# Fitting a minibinder to a strand edge and its neighboring helices

The site on this halobacterial output domain-containing protein from *Halosimplex pelagicum* poses a mixed chemical problem. An exposed strand offers backbone hydrogen bonds, while the helices and loops beside it present hydrophobic side chains among charged ones. A binder has to cover the greasy surface without stranding polar groups away from water.

Target sequence: MDGLSQECVAVRRTYDSTATNPSIAVLEALADIKNKRPEELSGPNQPRLYDKVDTDALDQLLTDSEDLTVSFQFEQYRIRVTERELTVTLE

Starting binder: MTRTFRFESRRPGDSDRWFIELVIERRDGDIYVQVFRYDRETGERRELLEIRASSARSLDELIRVAALLVFRQ

Predicted complex (target, then binder):
Amino acid sequence: MDGLSQECVAVRRTYDSTATNPSIAVLEALADIKNKRPEELSGPNQPRLYDKVDTDALDQLLTDSEDLTVSFQFEQYRIRVTERELTVTLE
Amino acid sequence: MTRTFRFESRRPGDSDRWFIELVIERRDGDIYVQVFRYDRETGERRELLEIRASSARSLDELIRVAALLVFRQ
């Protein structure tokens, strides 16, 4: 990486993983980027978040943990999520 | 230090071409576990996810969790 590498941050937000499951927070952020409701992202013809990562395992891991970041690719986005923070960037 | 672990697919028919590779690396007080899907035929690696955790966490637990995150039953 040279010192001029660019990341386009589409969403950066905090959330409470005891109130909202991390997987739902990710889905809500993706819906916001696309100007859609979350239910419009999970249909029979749509790539789904749980096809890329086990959302039950993700939720359990992050709600029980501190100082742990899970990062993965979904569509053109890089998702980074912890027990209290969420970042979605374009890559 | 870097350590690599390989897991074959649990589904019949999948294990002949694809496997999951975990690459574990300690950096600056953190543990990084990267999970790749590896195509045996082409040598292509595709990153599925990465976990960054403090080095105080159990390596065995991080390996188990990484596998659970990428293997749907």

Nothing here was measured at the bench: the structures and the effects of mutations all come from a prediction model.

In the starting complex, the binder's fourth strand pairs with the target's strand, Glu50 with target Ser71 and Arg52 with target Thr69. Binder Glu47 forms a salt bridge with target Arg78, and the binder's helix brings Val65 and Leu69 against the hydrophobic surface. Each mutant is compared with the parent, the best design up to that point. All mutations are in the binder.

## Val65Ile

Val65Ile is predicted to bind much more tightly and becomes the parent. Like valine, the isoleucine rests against target Leu61, but binder Leu69 now also reaches target Leu61 and Val70, and binder Ser54 gains a backbone hydrogen bond to target Asp67. The extra carbon probably helps the helix sit more snugly, with benefits beyond the mutated residue.

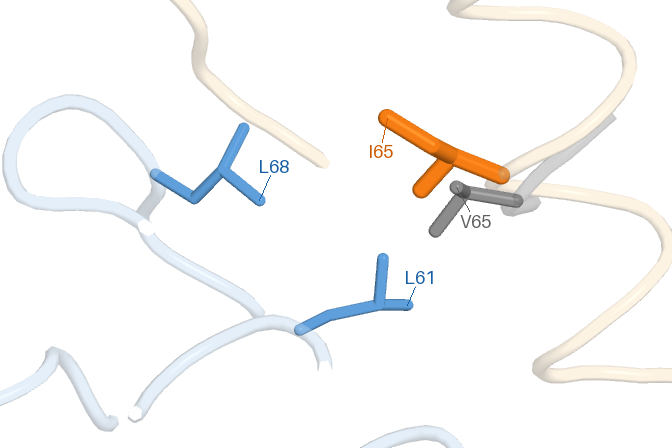
Val65Ile beside target Leu61 and Leu68, with the old side chain in gray, the new one in orange and target residues in blue. Each close-up shows one of several predicted models, with close polar atoms joined by dashes; the discussion ignores those that don't recur across predictions.

## Ile51Val, Arg52Glu and Ser54Pro

With Ile51Val, Arg52Glu and Ser54Pro in the pairing strand, the modelled interaction gets weaker. Position 51 still only grazes the target, and Glu52 keeps the strand pairing while adding a salt bridge to target Arg80. Pro54 stays against target Asp67 but loses the backbone hydrogen bond. Proline has no amide hydrogen to donate, which may contribute, although the mutations are not separated.

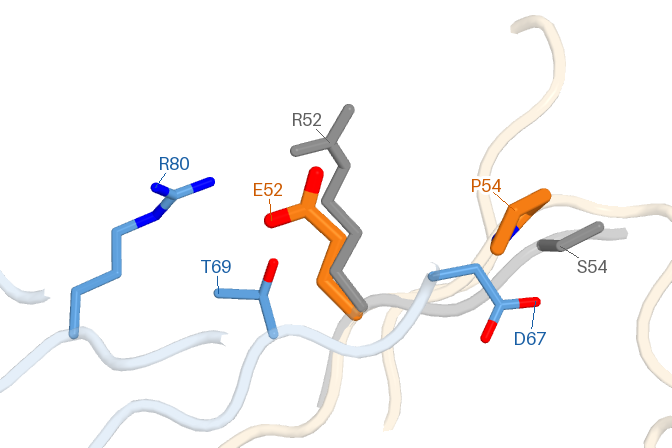
Arg52Glu and Ser54Pro with target Asp67, Thr69 and Arg80.

## Glu47Asp and Leu69Glu

The Glu47Asp, Leu69Glu mutant is far less likely to bind, by the model. No reliable arrangement of the complex emerges, so new contacts cannot be read. In the parent, Glu47 pairs with target Arg78, and Leu69 nestles among target Val53, Ala57, Leu58, Leu61 and Val70. Burying a carboxylate there should be costly, though shortening the acid at 47 could also matter.

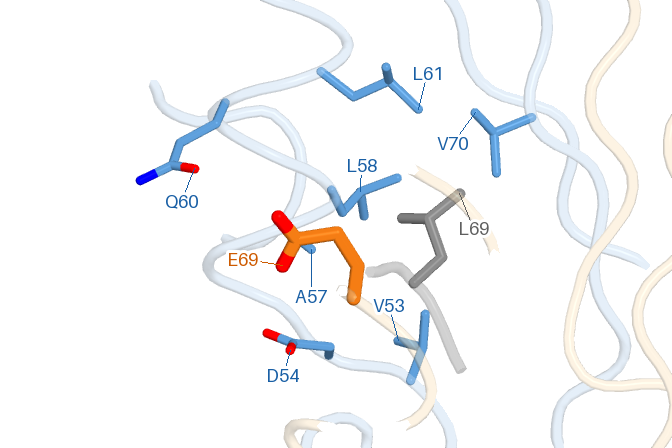
Leu69Glu with target residues including Val53, Ala57, Leu58, Leu61 and Val70.

## Leu69Phe and Arg72Pro

For Leu69Phe with Arg72Pro, the predicted effect is strongly negative. The phenylalanine touches target Val53 and Leu58 but gives up the rest of leucine's packing and its backbone bond to target Asp54. Pro72 loses arginine's hydrogen bond to the backbone of target Tyr50, and binder Ser54 lets go of target Asp67. A rigid ring may fit this patch poorly, but the proline could share the blame.

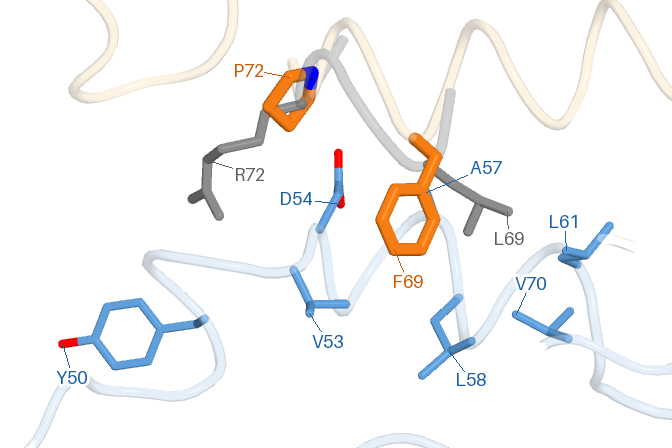
Leu69Phe and Arg72Pro with target Tyr50, Val53, Asp54, Leu58 and neighbors.

## Glu25Val, Tyr38Val and Phe71Pro

Glu25Val, Tyr38Val and Phe71Pro together strengthen the modelled interaction, and all three pass into the new parent. Positions 25 and 38, on the second and third strands, have no lasting target contact before or after. Phe71 has none either, whereas Pro71 lies against target Asp51, Lys52 and Val53. Proline may shape the loop to suit this surface, but the valines could be helping through the fold.

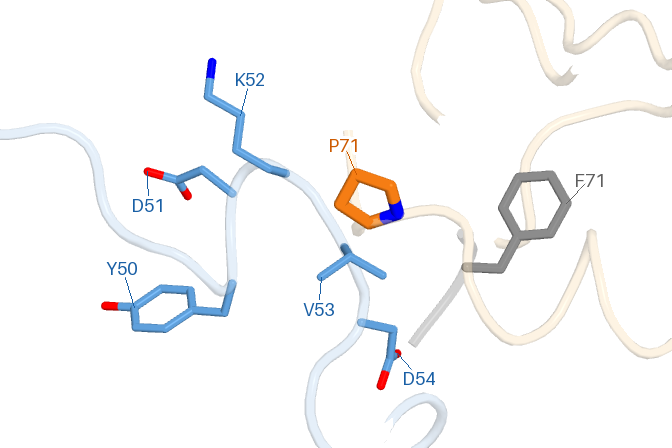
Phe71Pro near target Asp51, Lys52 and Val53, with the old binder laid onto the new pose.

## Glu47Gln, Ala53Glu and Leu69Phe

Combining Glu47Gln, Ala53Glu and Leu69Phe makes binding far less likely in the model, which cannot place the binder with confidence. The mutations remove the charge that pairs with target Arg78, put an acid near target Asp67, and again replace the well-packed leucine with a ring. Any could hurt, though phenylalanine at 69 has now accompanied two large predicted losses.

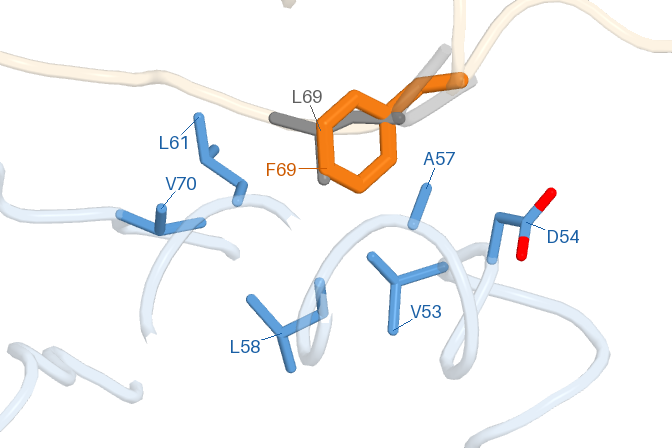
Leu69Phe with target Val53, Ala57, Leu58, Leu61 and neighbors.

## Leu48Met, Ala53Asn and Leu69Val

The Leu48Met, Ala53Asn, Leu69Val mutant is predicted to bind more weakly. Met48 is as peripheral as the leucine it replaces, Asn53 settles against target Leu68, and the hydrogen bonds around target Asp67 rearrange. Val69 keeps the backbone bond to target Asp54 but packs only against target Ala57. The shorter side chain may leave the hydrophobic patch underfilled, with nothing nearby to compensate.

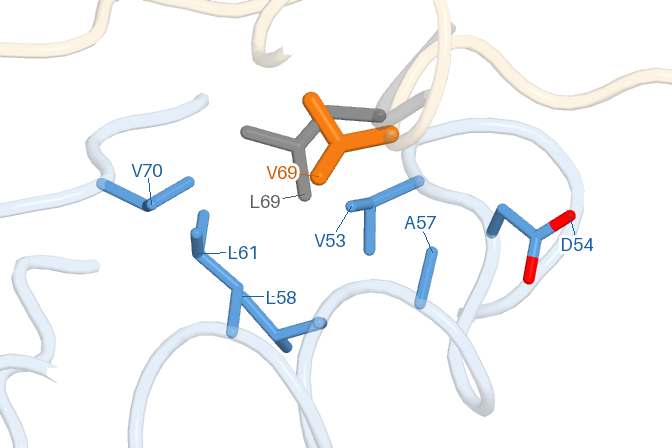
Leu69Val with target Val53, Asp54, Ala57, Leu58, Leu61 and Val70.

## Leu49Phe, Leu68Arg and Leu69Val

Leu49Phe, Leu68Arg and Leu69Val leave predicted binding about the same, so the parent stays. Val69 again loses most of leucine's packing, this time retaining target Val53, and Arg68 only skims the target. Phe49, however, rests on target Val53 and Val70, where Leu49 makes only glancing contact. The larger residue on the strand may make up for the smaller one on the helix.

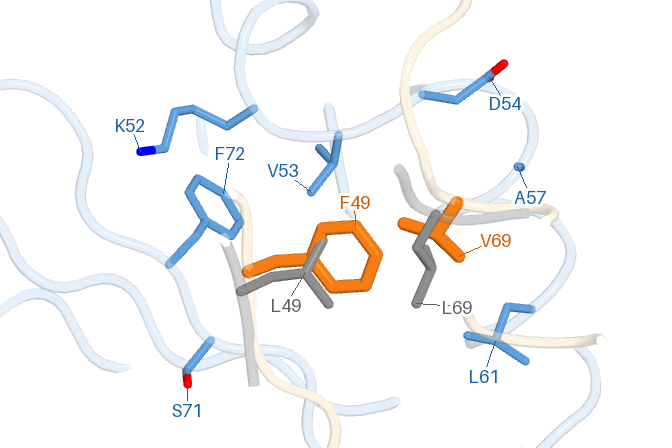
Leu69Val and Leu49Phe with target Val53, Asp54, Ala57, Phe72 and neighbors.

## Leu68Ala

Leu68Ala has essentially no predicted effect and is not kept. The binder's leucine only brushes target Asp54, Ala57 and Leu61, so trimming it costs little contact. A new salt bridge from binder Arg72 to target Asp54 brings no net gain.

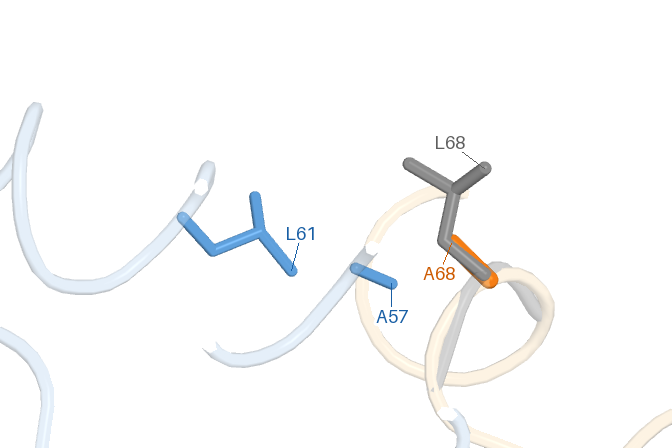
Leu68Ala beside target Ala57 and Leu61.

## Trp18Tyr and Ile31Ala

The Trp18Tyr, Ile31Ala mutant is predicted to bind more tightly and takes over as parent. Neither strand position holds a steady contact with the target, before or after. Elsewhere, salt bridges appear from binder Arg11 to target Asp54 and from binder Glu50 to target Arg78. A subtle adjustment of the fold is plausible, but the contacts do not show how these mutations act.

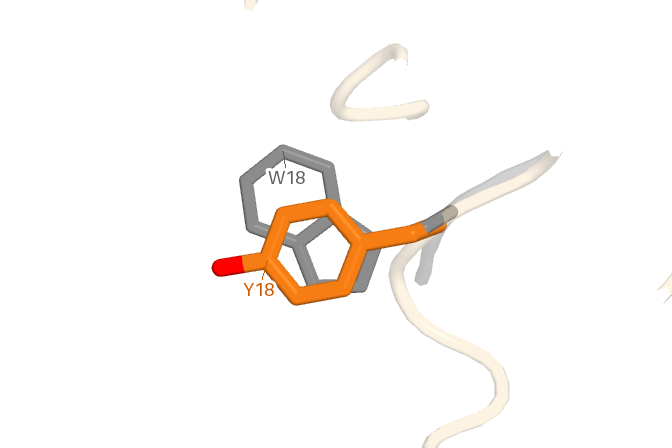
Trp18Tyr, with no target residue close enough to be drawn.

## Arg11Lys, Leu49Met and Leu68Thr

With Arg11Lys, Leu49Met and Leu68Thr, the modelled interaction is about as strong as the parent's. Lys11 drops the salt bridge to target Asp54, and the one between binder Glu50 and target Arg78 also goes. Leu49 now packs against target Val53 and Phe72 in the parent; methionine keeps only Val53. Thr68 remains marginal. The recently gained salt bridges therefore look dispensable.

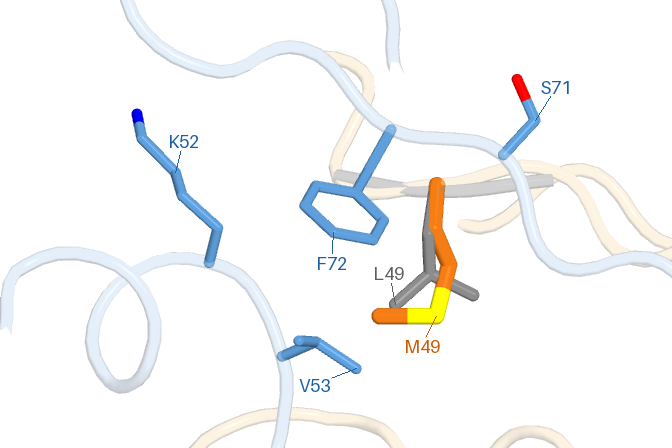
Leu49Met with target Lys52, Val53, Ser71 and Phe72.

## Arg52Ala and Arg57Glu

The predicted effect of Arg52Ala with Arg57Glu is negative. Ala52 preserves the backbone pairing with target Thr69 but loses arginine's side-chain hydrogen bond and packing there. Arg57, in the following loop, bonds to target Ser65 and forms a salt bridge with target Asp67; glutamate does neither. Replacing positive charge with negative beside this acidic loop probably adds to the cost.

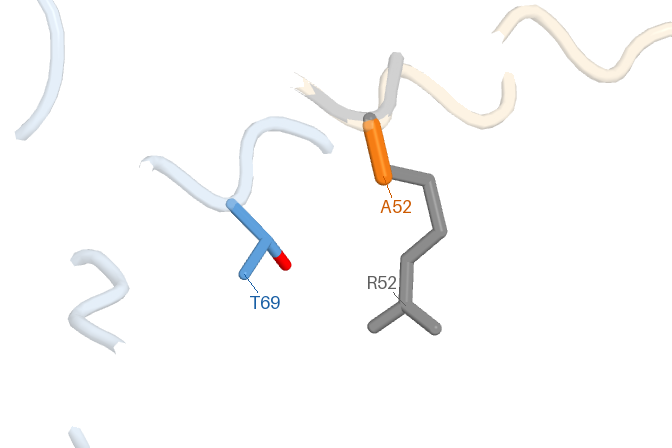
Arg52Ala beside target Thr69.

## Leu49Met

Alone, Leu49Met makes no appreciable difference to predicted binding and is not adopted. Methionine again holds target Val53 and releases Phe72, while the salt bridges of binder Arg11 and Glu50 disappear. A flexible hydrophobic chain seems sufficient here.

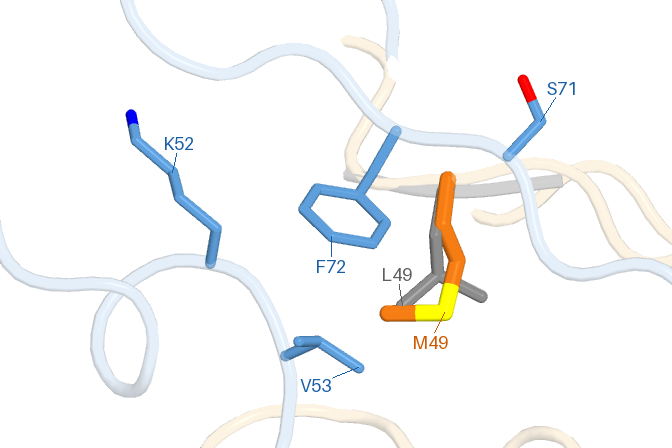
Leu49Met near target Val53 and Phe72, with Lys52 and Ser71 also drawn.

## Ser55Gly and Leu68Ala

Ser55Gly with Leu68Ala is about as likely to bind as the parent, by the model. Loop position 55 has no stable target contact with either residue, and Ala68 is again at the fringe. Binder Arg72 replaces Arg11 as the partner of target Asp54, an apparently even exchange.

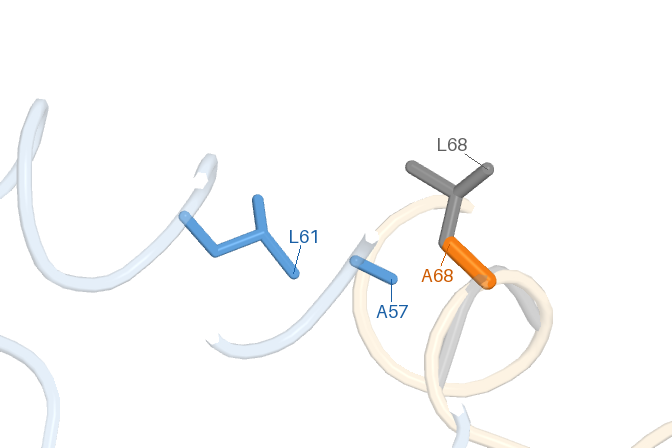
Leu68Ala with target Ala57 and Leu61.

## Glu47Leu, Leu49Ser and Ile51Phe

Glu47Leu, Leu49Ser and Ile51Phe make the modelled interaction much weaker. Leu47 cannot form a salt bridge with target Arg78, and Ser49 gives up the packing against target Val53 and Phe72. Phe51 gains contact with target Leu68 and Val70, but binder Leu69 loses target Ala57. A small polar residue at 49 plausibly leaves hydrophobic surface uncovered, and the ring at 51 may disturb the fit.

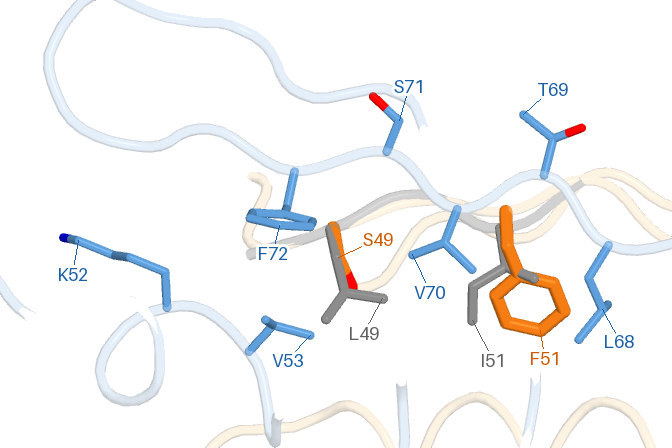
Leu49Ser and Ile51Phe with target Val53, Leu68, Val70, Phe72 and neighbors.

## Leu49Tyr, Glu50Tyr and Arg57His

The Leu49Tyr, Glu50Tyr, Arg57His mutant is predicted to bind far more weakly. Tyr49 keeps leucine's packing and adds a hydrogen bond to the backbone of target Asp54. Binder Tyr50 remains paired with target Ser71 but loses the salt bridge to target Arg78. His57 trades the polar contacts with target Ser65 and Asp67 for packing on target Leu68, and binder Arg52 loses its side-chain hold on target Thr69. The accumulated polar losses may outweigh the new contacts. Since phenylalanine at 49 appears in a neutral mutant, ring size alone is an unlikely explanation.

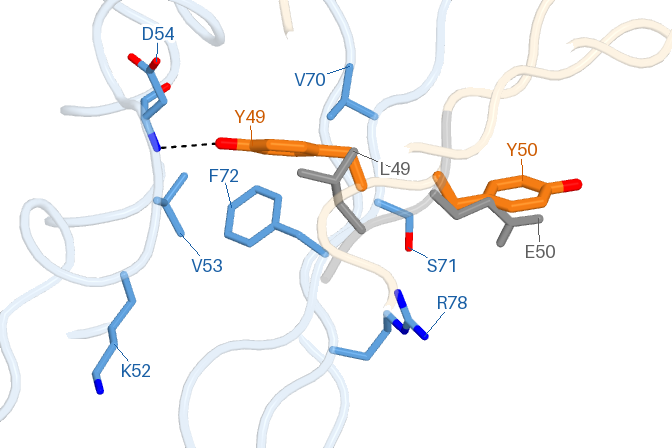
Leu49Tyr and Glu50Tyr with target Val53, Asp54, Ser71, Phe72, Arg78 and neighbors.

## Glu50Met, Arg52Asp and Ile65Met

With Glu50Met, Arg52Asp and Ile65Met, binding is less likely in the model. The strand pairing survives, and Met65 touches target Leu61 and Leu68 just as isoleucine does in the parent. Lost are the salt bridge from position 50 to target Arg78 and the side-chain contacts from 52 to target Thr69. Every mutant lacking Arg52 has fared worse, which suggests its side chain matters, although it is never changed alone.

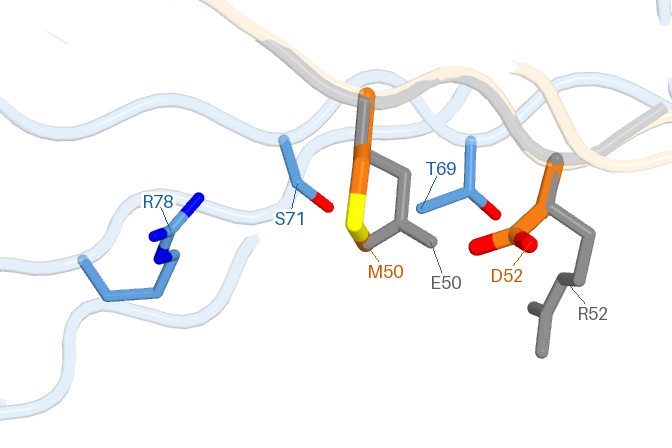
Glu50Met and Arg52Asp with target Thr69, Ser71 and Arg78.

## Glu47Asp

On its own, Glu47Asp leaves the modelled interaction essentially unchanged, and the parent is retained. The shorter acid no longer reaches target Arg78, and binder Glu50 loses its bridge to that residue too. These exposed ion pairs seem to contribute little. That points to Leu69Glu as the main cause of the earlier collapse with Glu47Asp, albeit in a different parent.

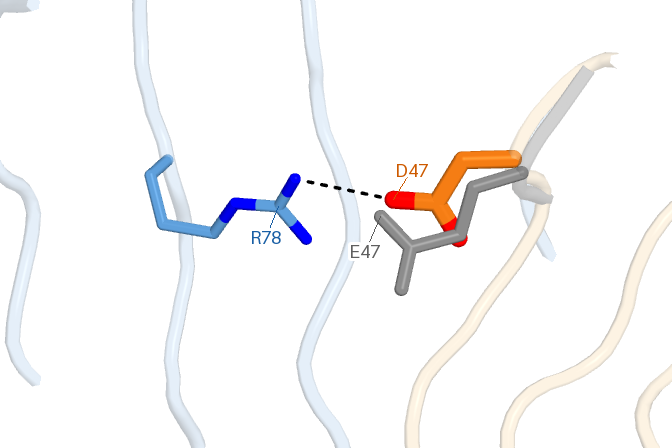
Glu47Asp beside target Arg78.

## Leu48Gln and Ala53Pro

Leu48Gln with Ala53Pro has a negative predicted effect. Unlike the peripheral leucine, Gln48 hydrogen-bonds to the backbone of target Asp51 and Lys52. Pro53, like alanine, scarcely meets target Asp67 and Leu68, but neighboring Arg52 loses its side-chain hydrogen bond to target Thr69. Proline may distort the pairing strand, though the contacts do not settle which mutation is responsible.

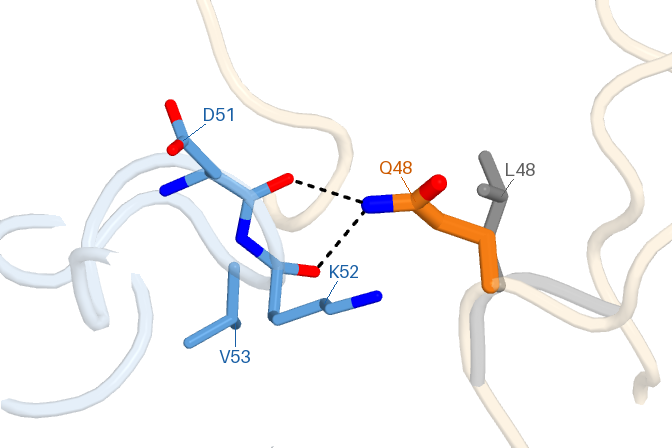
Leu48Gln with target Asp51, Lys52 and Val53.

## The resulting design

The best design is the parent established by Trp18Tyr and Ile31Ala, which also carries Val65Ile, Glu25Val, Tyr38Val and Phe71Pro. Its interface is modelled with confidence, and it is predicted to bind much more tightly than the starting binder.

Final binder: MTRTFRFESRRPGDSDRYFIELVIVRRDGDAYVQVFRVDRETGERRELLEIRASSARSLDELIRIAALLVPRQ

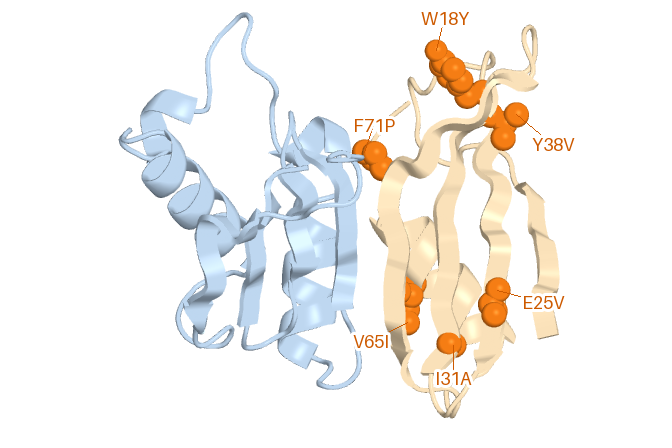
The whole final complex, with the target in pale blue, the binder in pale orange and side chains that differ from the start as orange spheres.

## What this target wants

The predictions favor a closely fitted hydrophobic contact beside an intact strand pairing. On the binder's helix, they favor isoleucine at 65 against target Leu61 and Leu68, the only improvement traced to a single mutation, and leucine at 69 among target Val53, Ala57, Leu58, Leu61 and Val70. Leucine or methionine at 49 covers target Val53, and proline at 71 belongs to a favored combination.

Along the strand, the model favors backbone pairing from binder positions 50 and 52 to target Ser71 and Thr69. It also appears to prefer arginine at 52 against target Thr69, and at 57 facing target Ser65 and Asp67. Binder positions 55 and 68 look permissive, and the salt bridges from binder positions 11, 47 and 50 can be lost without an evident predicted penalty.

The choices to avoid, all inferred from combined mutations, are an acid or aromatic ring at 69, serine at 49, proline at 53 or 54, and loss of the arginines at 52 and 57. Valine at 69 is tolerated only in the mutant that also enlarges position 49.